# A nanobody against PHLDB1, one side chain at a time

The target is human pleckstrin homology-like domain family B member 1 (PHLDB1).

Target sequence: SKVCRGYLVKMGGKIKSWKKRWFVFDRLKRTLSYYVDKHETKLKGVIYFQAIEEVYYDHLRSAAKKRFFRFTMVTESPNPALTFCVKTHDRLYYMVAPSAEAMRIWMDVIVTGAE

Starting nanobody, numbered sequentially along the chain: EVQLVESGGGLVQPGGSLRLSCAASGFDFDLYWMSWVRQAPGKGLEWIGRIKTRGSTNYNPSLKSLVTISRDNSKNTLYLQMNSLRAEDTATYYCARDIKFHMNPKTGETTAYMDVWGQGTTVTVSS

Backbone model:
């Protein structure tokens, strides 16, 4: 699809706490933007498709490497099974979907955009 | 226990077609990306392609014209259709659960990372 919109909970950049943000995936603009809320009046950040280096299922990667590459996460995800990660060259975004169906959709569309 | 079991390999003549299956169990198949990978005798692993949870695909450009990946989430089954097979397509074919997309920003090269692999099914293309 060309546009996907919805709420995801993400770890904040400056203040490390879980924040609900309205995400807008736009294939034409080639951006994944996020706003304070669904009114899209206060932009909080933009992830450009060409900056996306990784997208992955957090709980599988963390569990598989926990003993070997254990590192301190700032805070535990409120729902690890529904957490996926998007890495750019200068930031790791942790995103929690509201449902398994939402997680499927968001992971699919983001990777499709980055491909 | 998470398991992937491939089937459908065998001997096929050049120019022929073959459909491989991968039966998944022990996890919610419809929530995960899946990949096919092959390994020709004496060679390294070659990624064939990825299928996302809703059926969209991304293929190795060198194989794109020869393969089609599909999935039936209701049967927990992944498929690989291969057409116009050549001797160089002789390989062991693996299905794998695909958990990470990676893109090299300097070269544009894409990598897939897989945490669970099947044991593989062997395809031999020979007269």
């Amino acid at each position: 699809s060309k546009v996907c919109r919805g709420y995801l909970v993400k770890m904040g950049g400056k203040i490390k706490s879980w924040k609900k943000r309205w995400f807008v995936f736009d294939r034409l603009k080639r951006t994944l933007s996020y706003y304070v809320d669904k009114h899209e009046t206060k932009l909080k950040g933009v992830i450009y498709f060409q900056a996306i280096e990784e997208v992955y299922y957090d709980h599988l990667r963390s569990a598989a490497k926990k003993r070997f590459f254990r590192f301190t996460m700032v805070t535990e995800s409120p729902n690890p099974a529904l957490t996926f990660c998007v890495k750019t060259h200068d930031r790791l975004y942790y995103m929690v979907a509201p449902s398994a169906e939402a997680m499927r959709i968001w992971m699919d569309v983001i990777v499709t955009g980055a491909e | 226990e998470v398991q992937l079991v491939e089937s459908g390999g065998g001997l096929v003549q050049p120019g022929g077609s073959l459909r491989l299956s991968c039966a998944a169990s022990g996890f919610d198949f419809d929530l995960y990306w899946m990949s096919w990978v092959r390994q020709a005798p004496g060679k390294g692993l070659e990624w064939i392609g990825r299928i996302k949870t809703r059926g969209s695909t991304n293929y190795n450009p060198s194989l794109k014209s020869l393969v089609t990946i599909s999935r039936d989430n209701s049967k927990n089954t992944l498929y690989l259709q291969m057409n116009s097979l050549r001797a160089e397509d002789t390989a062991t074919y693996y299905c794998a659960r695909d958990i990470k997309f990676h893109m090299n920003p300097k070269t544009g090269e894409t990598t897939a990372y897989m945490d669970v692999w099947g044991q593989g099914t062997t395809v031999t293309v020979s007269s």

All structures and effects on binding described here are computed predictions, not laboratory measurements.

## CDR3 and the target strand

Step 1. For variant K100D, predicted target affinity is lower than that of the starting design. The binder's K100, in CDR3, lies against target E54 and Y56 and forms a salt bridge with E54. With aspartate in its place, the nanobody can no longer be placed reliably on the target. A likely reason is that the change turns an attraction between opposite charges into a repulsion between acids. The starting design remains the template, meaning the best design so far, on which the next change is made.

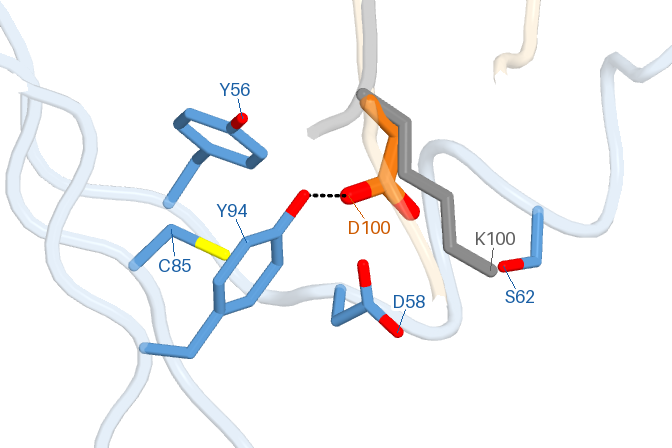
K100D near target Y56, D58 and S62, with the old binder laid onto the new pose, the old side chain in gray, the new one in orange and target residues in blue. Dashes in these pictures mark polar contacts in a single prediction; the description keeps to bonds found in a majority of the models.

Step 2. The H102I variant is predicted to gain affinity for the target. The CDR3 histidine rests against target E54, whereas isoleucine only grazes target E53 and E54. Elsewhere, binder I99 gains contact with target Y57, binder Y32 shifts its packing from target L60 to H59, and binder R50 loses its salt bridge to target E115.

The local contacts do not explain the gain. However, the neighboring binder residues I99, F101 and M103 pair with a target strand through backbone hydrogen bonds, and a beta-branched residue such as isoleucine may favor the extended shape this requires. H102I enters the template.

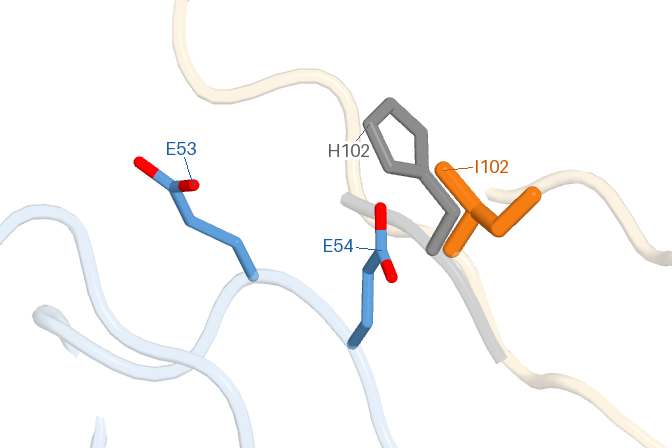
H102I beside target E53 and E54.

Step 3. A quick look at D98F: it seems to hurt predicted binding badly. Binder D98, early in CDR3, only brushes target Y57, yet the phenylalanine variant has no trustworthy binding pose. So faint a contact cannot account for so large a loss. The aspartate may support the shape of the loop, or a bulky ring may not fit there. The template keeps D98.

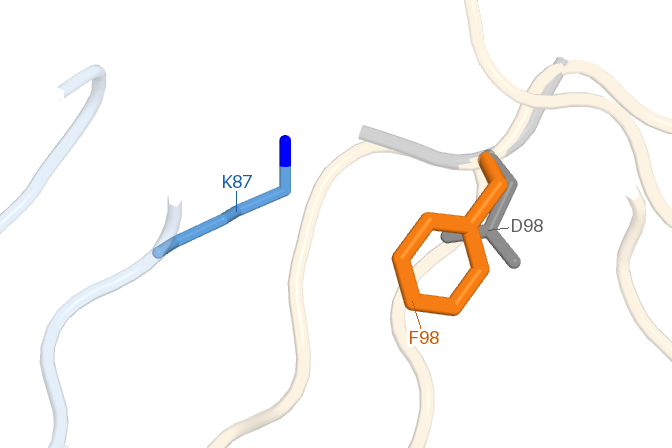
D98F with target K87, the old binder superimposed on the new pose.

## CDR2 and the target helix

Step 4. For variant K52N, modelled affinity is lower than the template's. Binder K52, in CDR2, stretches across D108 and V111 on the target helix and forms a salt bridge with E115 just beyond it. The shorter, neutral asparagine keeps only the D108 contact. Binder W33 also loses its hold on target V55 and Y57, and although binder R50 regains its bridge to E115, that appears not to compensate. The change is dropped.

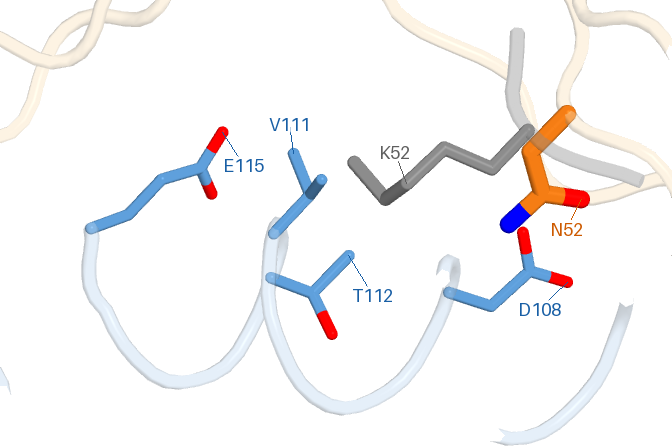
K52N opposite target D108, V111, T112 and E115.

Step 5. The K52Y variant is predicted to gain a great deal of affinity. Tyrosine covers target D108 and V111, as lysine does, and extends its packing to T112 and E115. A hydrogen bond to E115 replaces the salt bridge.

Asparagine and tyrosine both remove the positive charge, with opposite results, so charge alone cannot be the explanation. This position more plausibly rewards a side chain large enough to cover the helix surface around V111. K52Y is carried forward.

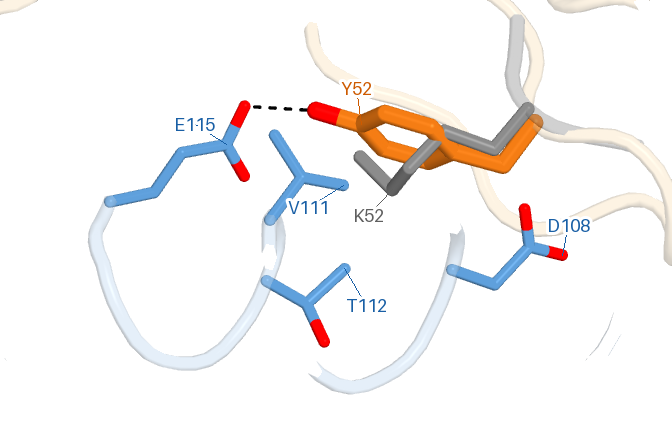
K52Y opposite target D108, V111, T112 and E115.

## Along the length of CDR3

Step 6. At a glance, M103Q seems neutral for predicted binding. The binder's M103 pairs its backbone with that of target E53 and leans on target E115. Glutamine keeps the pairing and exchanges the E115 contact for hydrogen bonds to the backbone of target I52 and A114. Other contacts shift too, and binder F101 loses touch with A114. New hydrogen bonds need not bring a net gain, since polar groups must give up water to form them. The template keeps methionine.

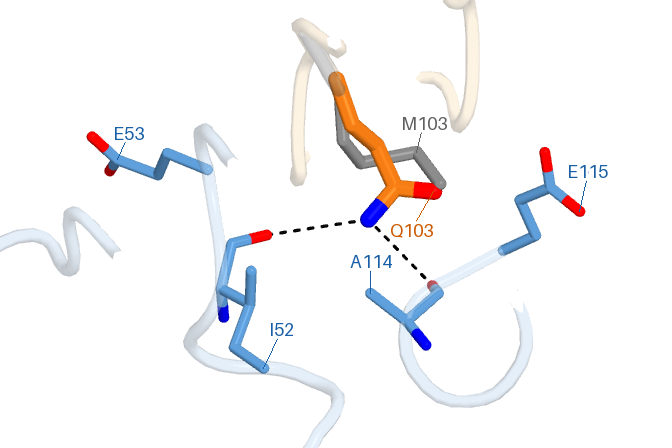
M103Q among target I52, E53, A114 and E115.

Step 7. For variant K100I, computed affinity is far lower than the template's. Isoleucine preserves the contact with target Y56 and adds one with R61, but the salt bridge to E54 is gone. Binder I102 loses its contact with E54 as well. An acidic and a hydrophobic replacement both fare worse than lysine, which suggests that the positive charge facing E54 matters here. K100 stays.

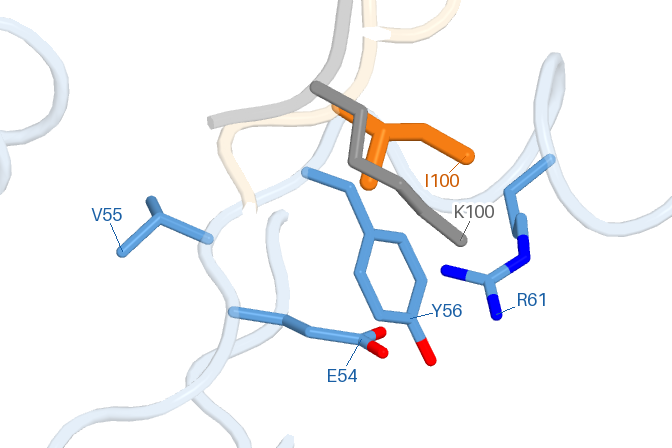
K100I with target E54, V55, Y56 and R61.

Step 8. The D115T variant is expected to lose much of its affinity for the target. Binder D115, at the end of CDR3, makes only glancing contact with target H59, and with threonine there the complex has no dependable predicted arrangement. As with binder D98, direct contacts leave the loss unexplained. Both aspartates sit near the base of the loop and may help to orient it. The template keeps D115.

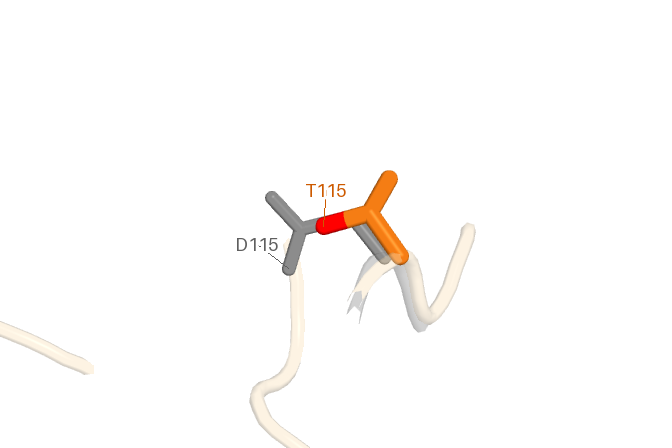
D115T with the old binder laid onto the new pose and no target residue near enough to draw.

Step 9. A quick look at M103K: it seems to help predicted binding. Lysine retains the backbone pairing with target E53, gives up methionine's contact with E115, and donates hydrogen bonds to the backbone of target I52 and A114.

Glutamine finds the same partners without any gain, so the difference may lie in charge. Target A114 ends a helix, where exposed carbonyl oxygens suit a cation, and the acidic E53 and E115 are close by. Lysine also leaves the other contacts intact. M103K joins the template.

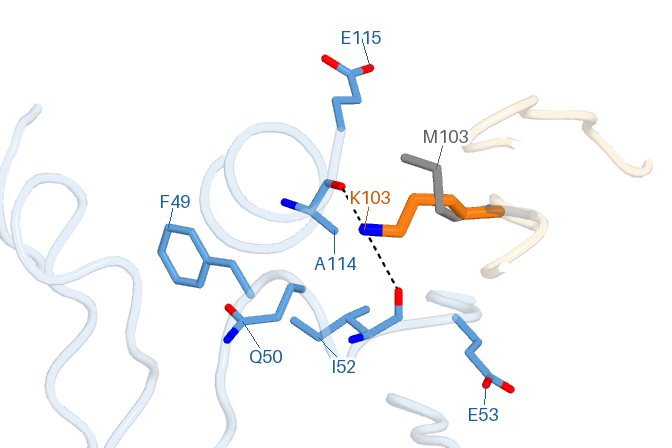
M103K among target F49, Q50, I52, E53, A114 and E115.

## Around the end of the target helix

Step 10. For variant Y52F, predicted affinity is similar to the template's. Without the hydroxyl, the binder's ring still covers target D108 and V111 but loses T112 and E115, including the hydrogen bond. Binder T53 and K103 also give up bonds to the backbone of target R104 and I52, respectively. That these losses cost so little suggests that the aromatic ring supplies most of tyrosine's benefit. The template keeps Y52.

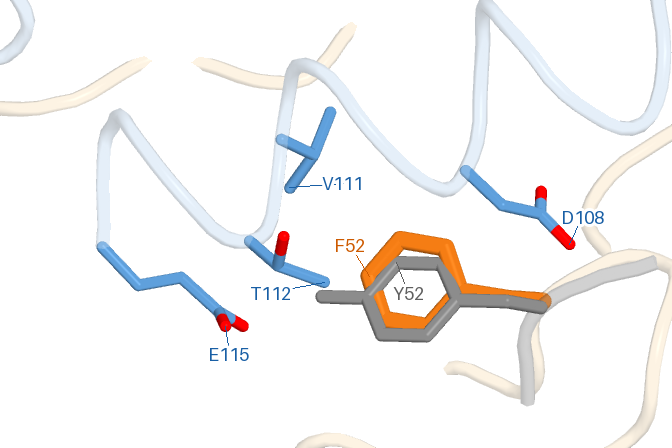
Y52F facing target D108, V111, T112 and E115.

Step 11. The A112K variant is predicted to keep the affinity of the template. At binder position 112, late in CDR3, neither alanine nor lysine makes lasting contact with the target. Elsewhere, binder R54 and P105 pick up contacts with target R104 and E53, while binder Y32 lets go of target H59 and binder Y52 no longer rests on target E115. These shifts seem to balance, and the change is not kept.

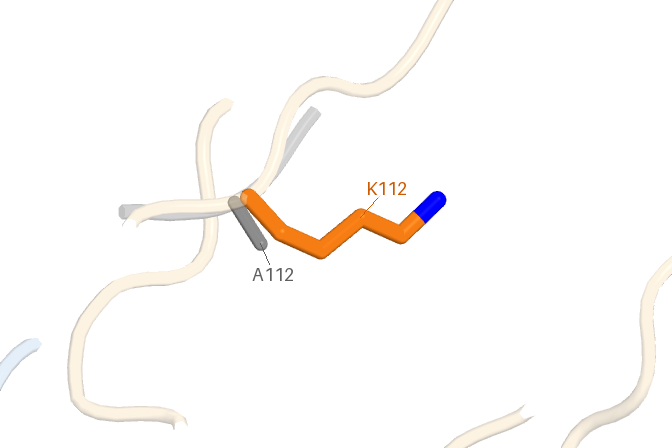
A112K, with no target residue close enough to be shown.

Step 12. At a glance, A112W seems to help predicted binding slightly. Unlike alanine or lysine, tryptophan settles against target V111 and E115, and its broad ring probably adds useful cover at the end of the helix. Binder K103 also gains a hydrogen bond to the backbone of target F49.

In exchange, binder Y52 loses packing against target D108 and E115, and binder D30 loses a backbone hydrogen bond to target R104. This trade may be why the gain is small. A112W is carried forward.

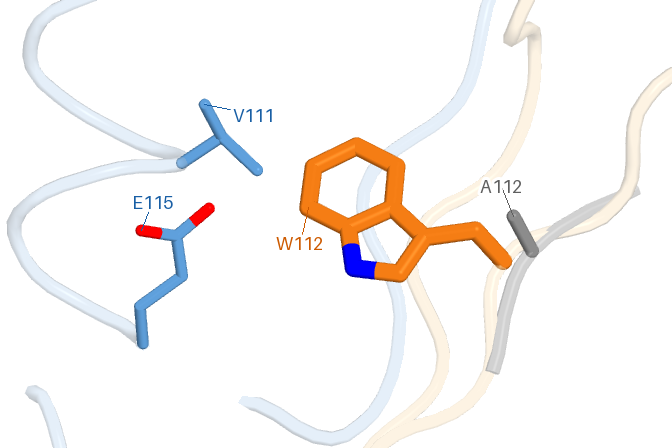
A112W beside target V111 and E115.

## The base of CDR3, and CDR1

Step 13. For variant R97H, modelled affinity is lower than the template's. Neither side chain at this position, where CDR3 begins, touches the target consistently, so the effect is presumably indirect. Some contacts appear elsewhere, but packing along the paired strand thins: binder I99 loses it with target Y57, and binder K100 and I102 lose it with target E54. Arginine may help hold the loop in position, and the template retains it.

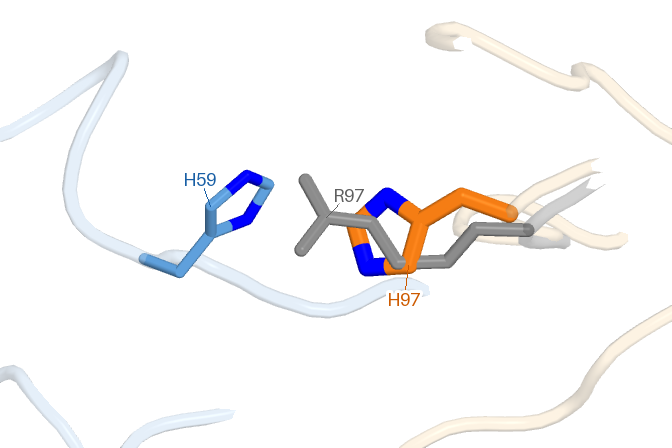
R97H with target H59.

Step 14. The W33I variant is expected to keep roughly the template's affinity. Binder W33, in CDR1, spans the target's strand and helix, touching V55, Y57, M107 and V111 and hydrogen bonding to D108. Isoleucine retains only the backbone hydrogen bond to Y57.

The local contacts would suggest a loss. New interactions elsewhere may compensate, including salt bridges from binder D30 to target R104 and from binder R50 to target E115. A residue rich in contacts is therefore not necessarily irreplaceable. With no gain from the change, W33 stays.

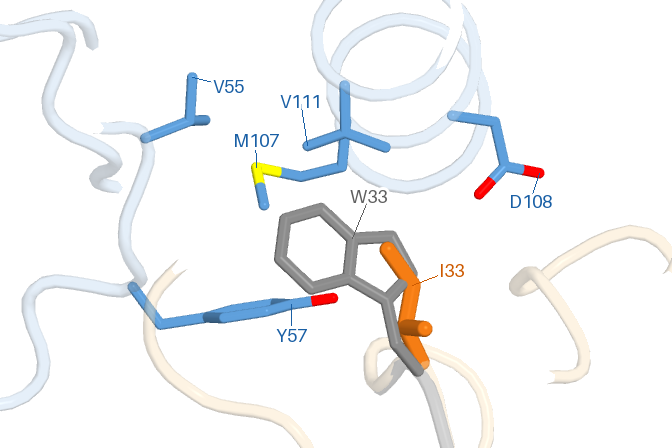
W33I among target V55, Y57, M107, D108 and V111.

## The interface as a whole

The best design of the series is K52Y/H102I/M103K/A112W. Its predicted binding is far better than that of the start, and its interface is modelled with confidence.

Final sequence: EVQLVESGGGLVQPGGSLRLSCAASGFDFDLYWMSWVRQAPGKGLEWIGRIYTRGSTNYNPSLKSLVTISRDNSKNTLYLQMNSLRAEDTATYYCARDIKFIKNPKTGETTWYMDVWGQGTTVTVSS

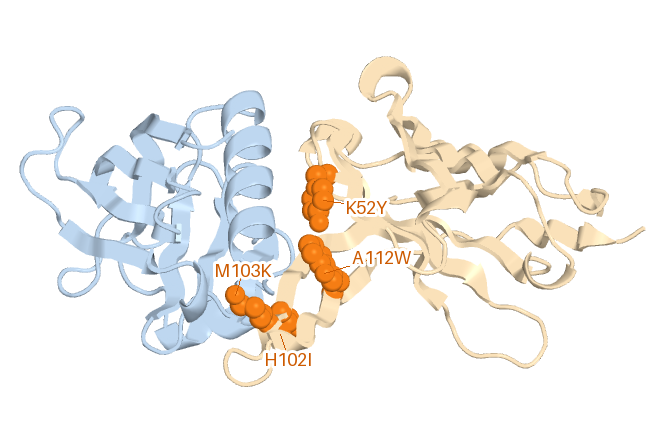
The whole final complex, with the target in pale blue, the binder in pale orange and the side chains that differ from the start as orange spheres.

Along the target strand from E53 to Y57, the predictions favor an extended CDR3 that pairs through the backbone of binder positions 99, 101 and 103, with F101 reaching across to the helix. They prefer lysine at 100, opposite target E54, isoleucine over histidine at 102, and lysine at 103, near the carbonyls at the helix end.

On the target helix, they favor an aromatic ring at binder position 52, with the hydroxyl optional, and more weakly tryptophan at 112. Both lie against target V111, while binder T53 and R54 hydrogen bond to target D108. Binder W33 bridges strand and helix, though isoleucine is tolerated.

The predictions argue against an acidic or hydrophobic replacement for binder K100, and against a short polar residue at 52. They also favor leaving binder R97, D98 and D115 alone: these make little or no contact with the target, yet the change tried at each lowers predicted affinity.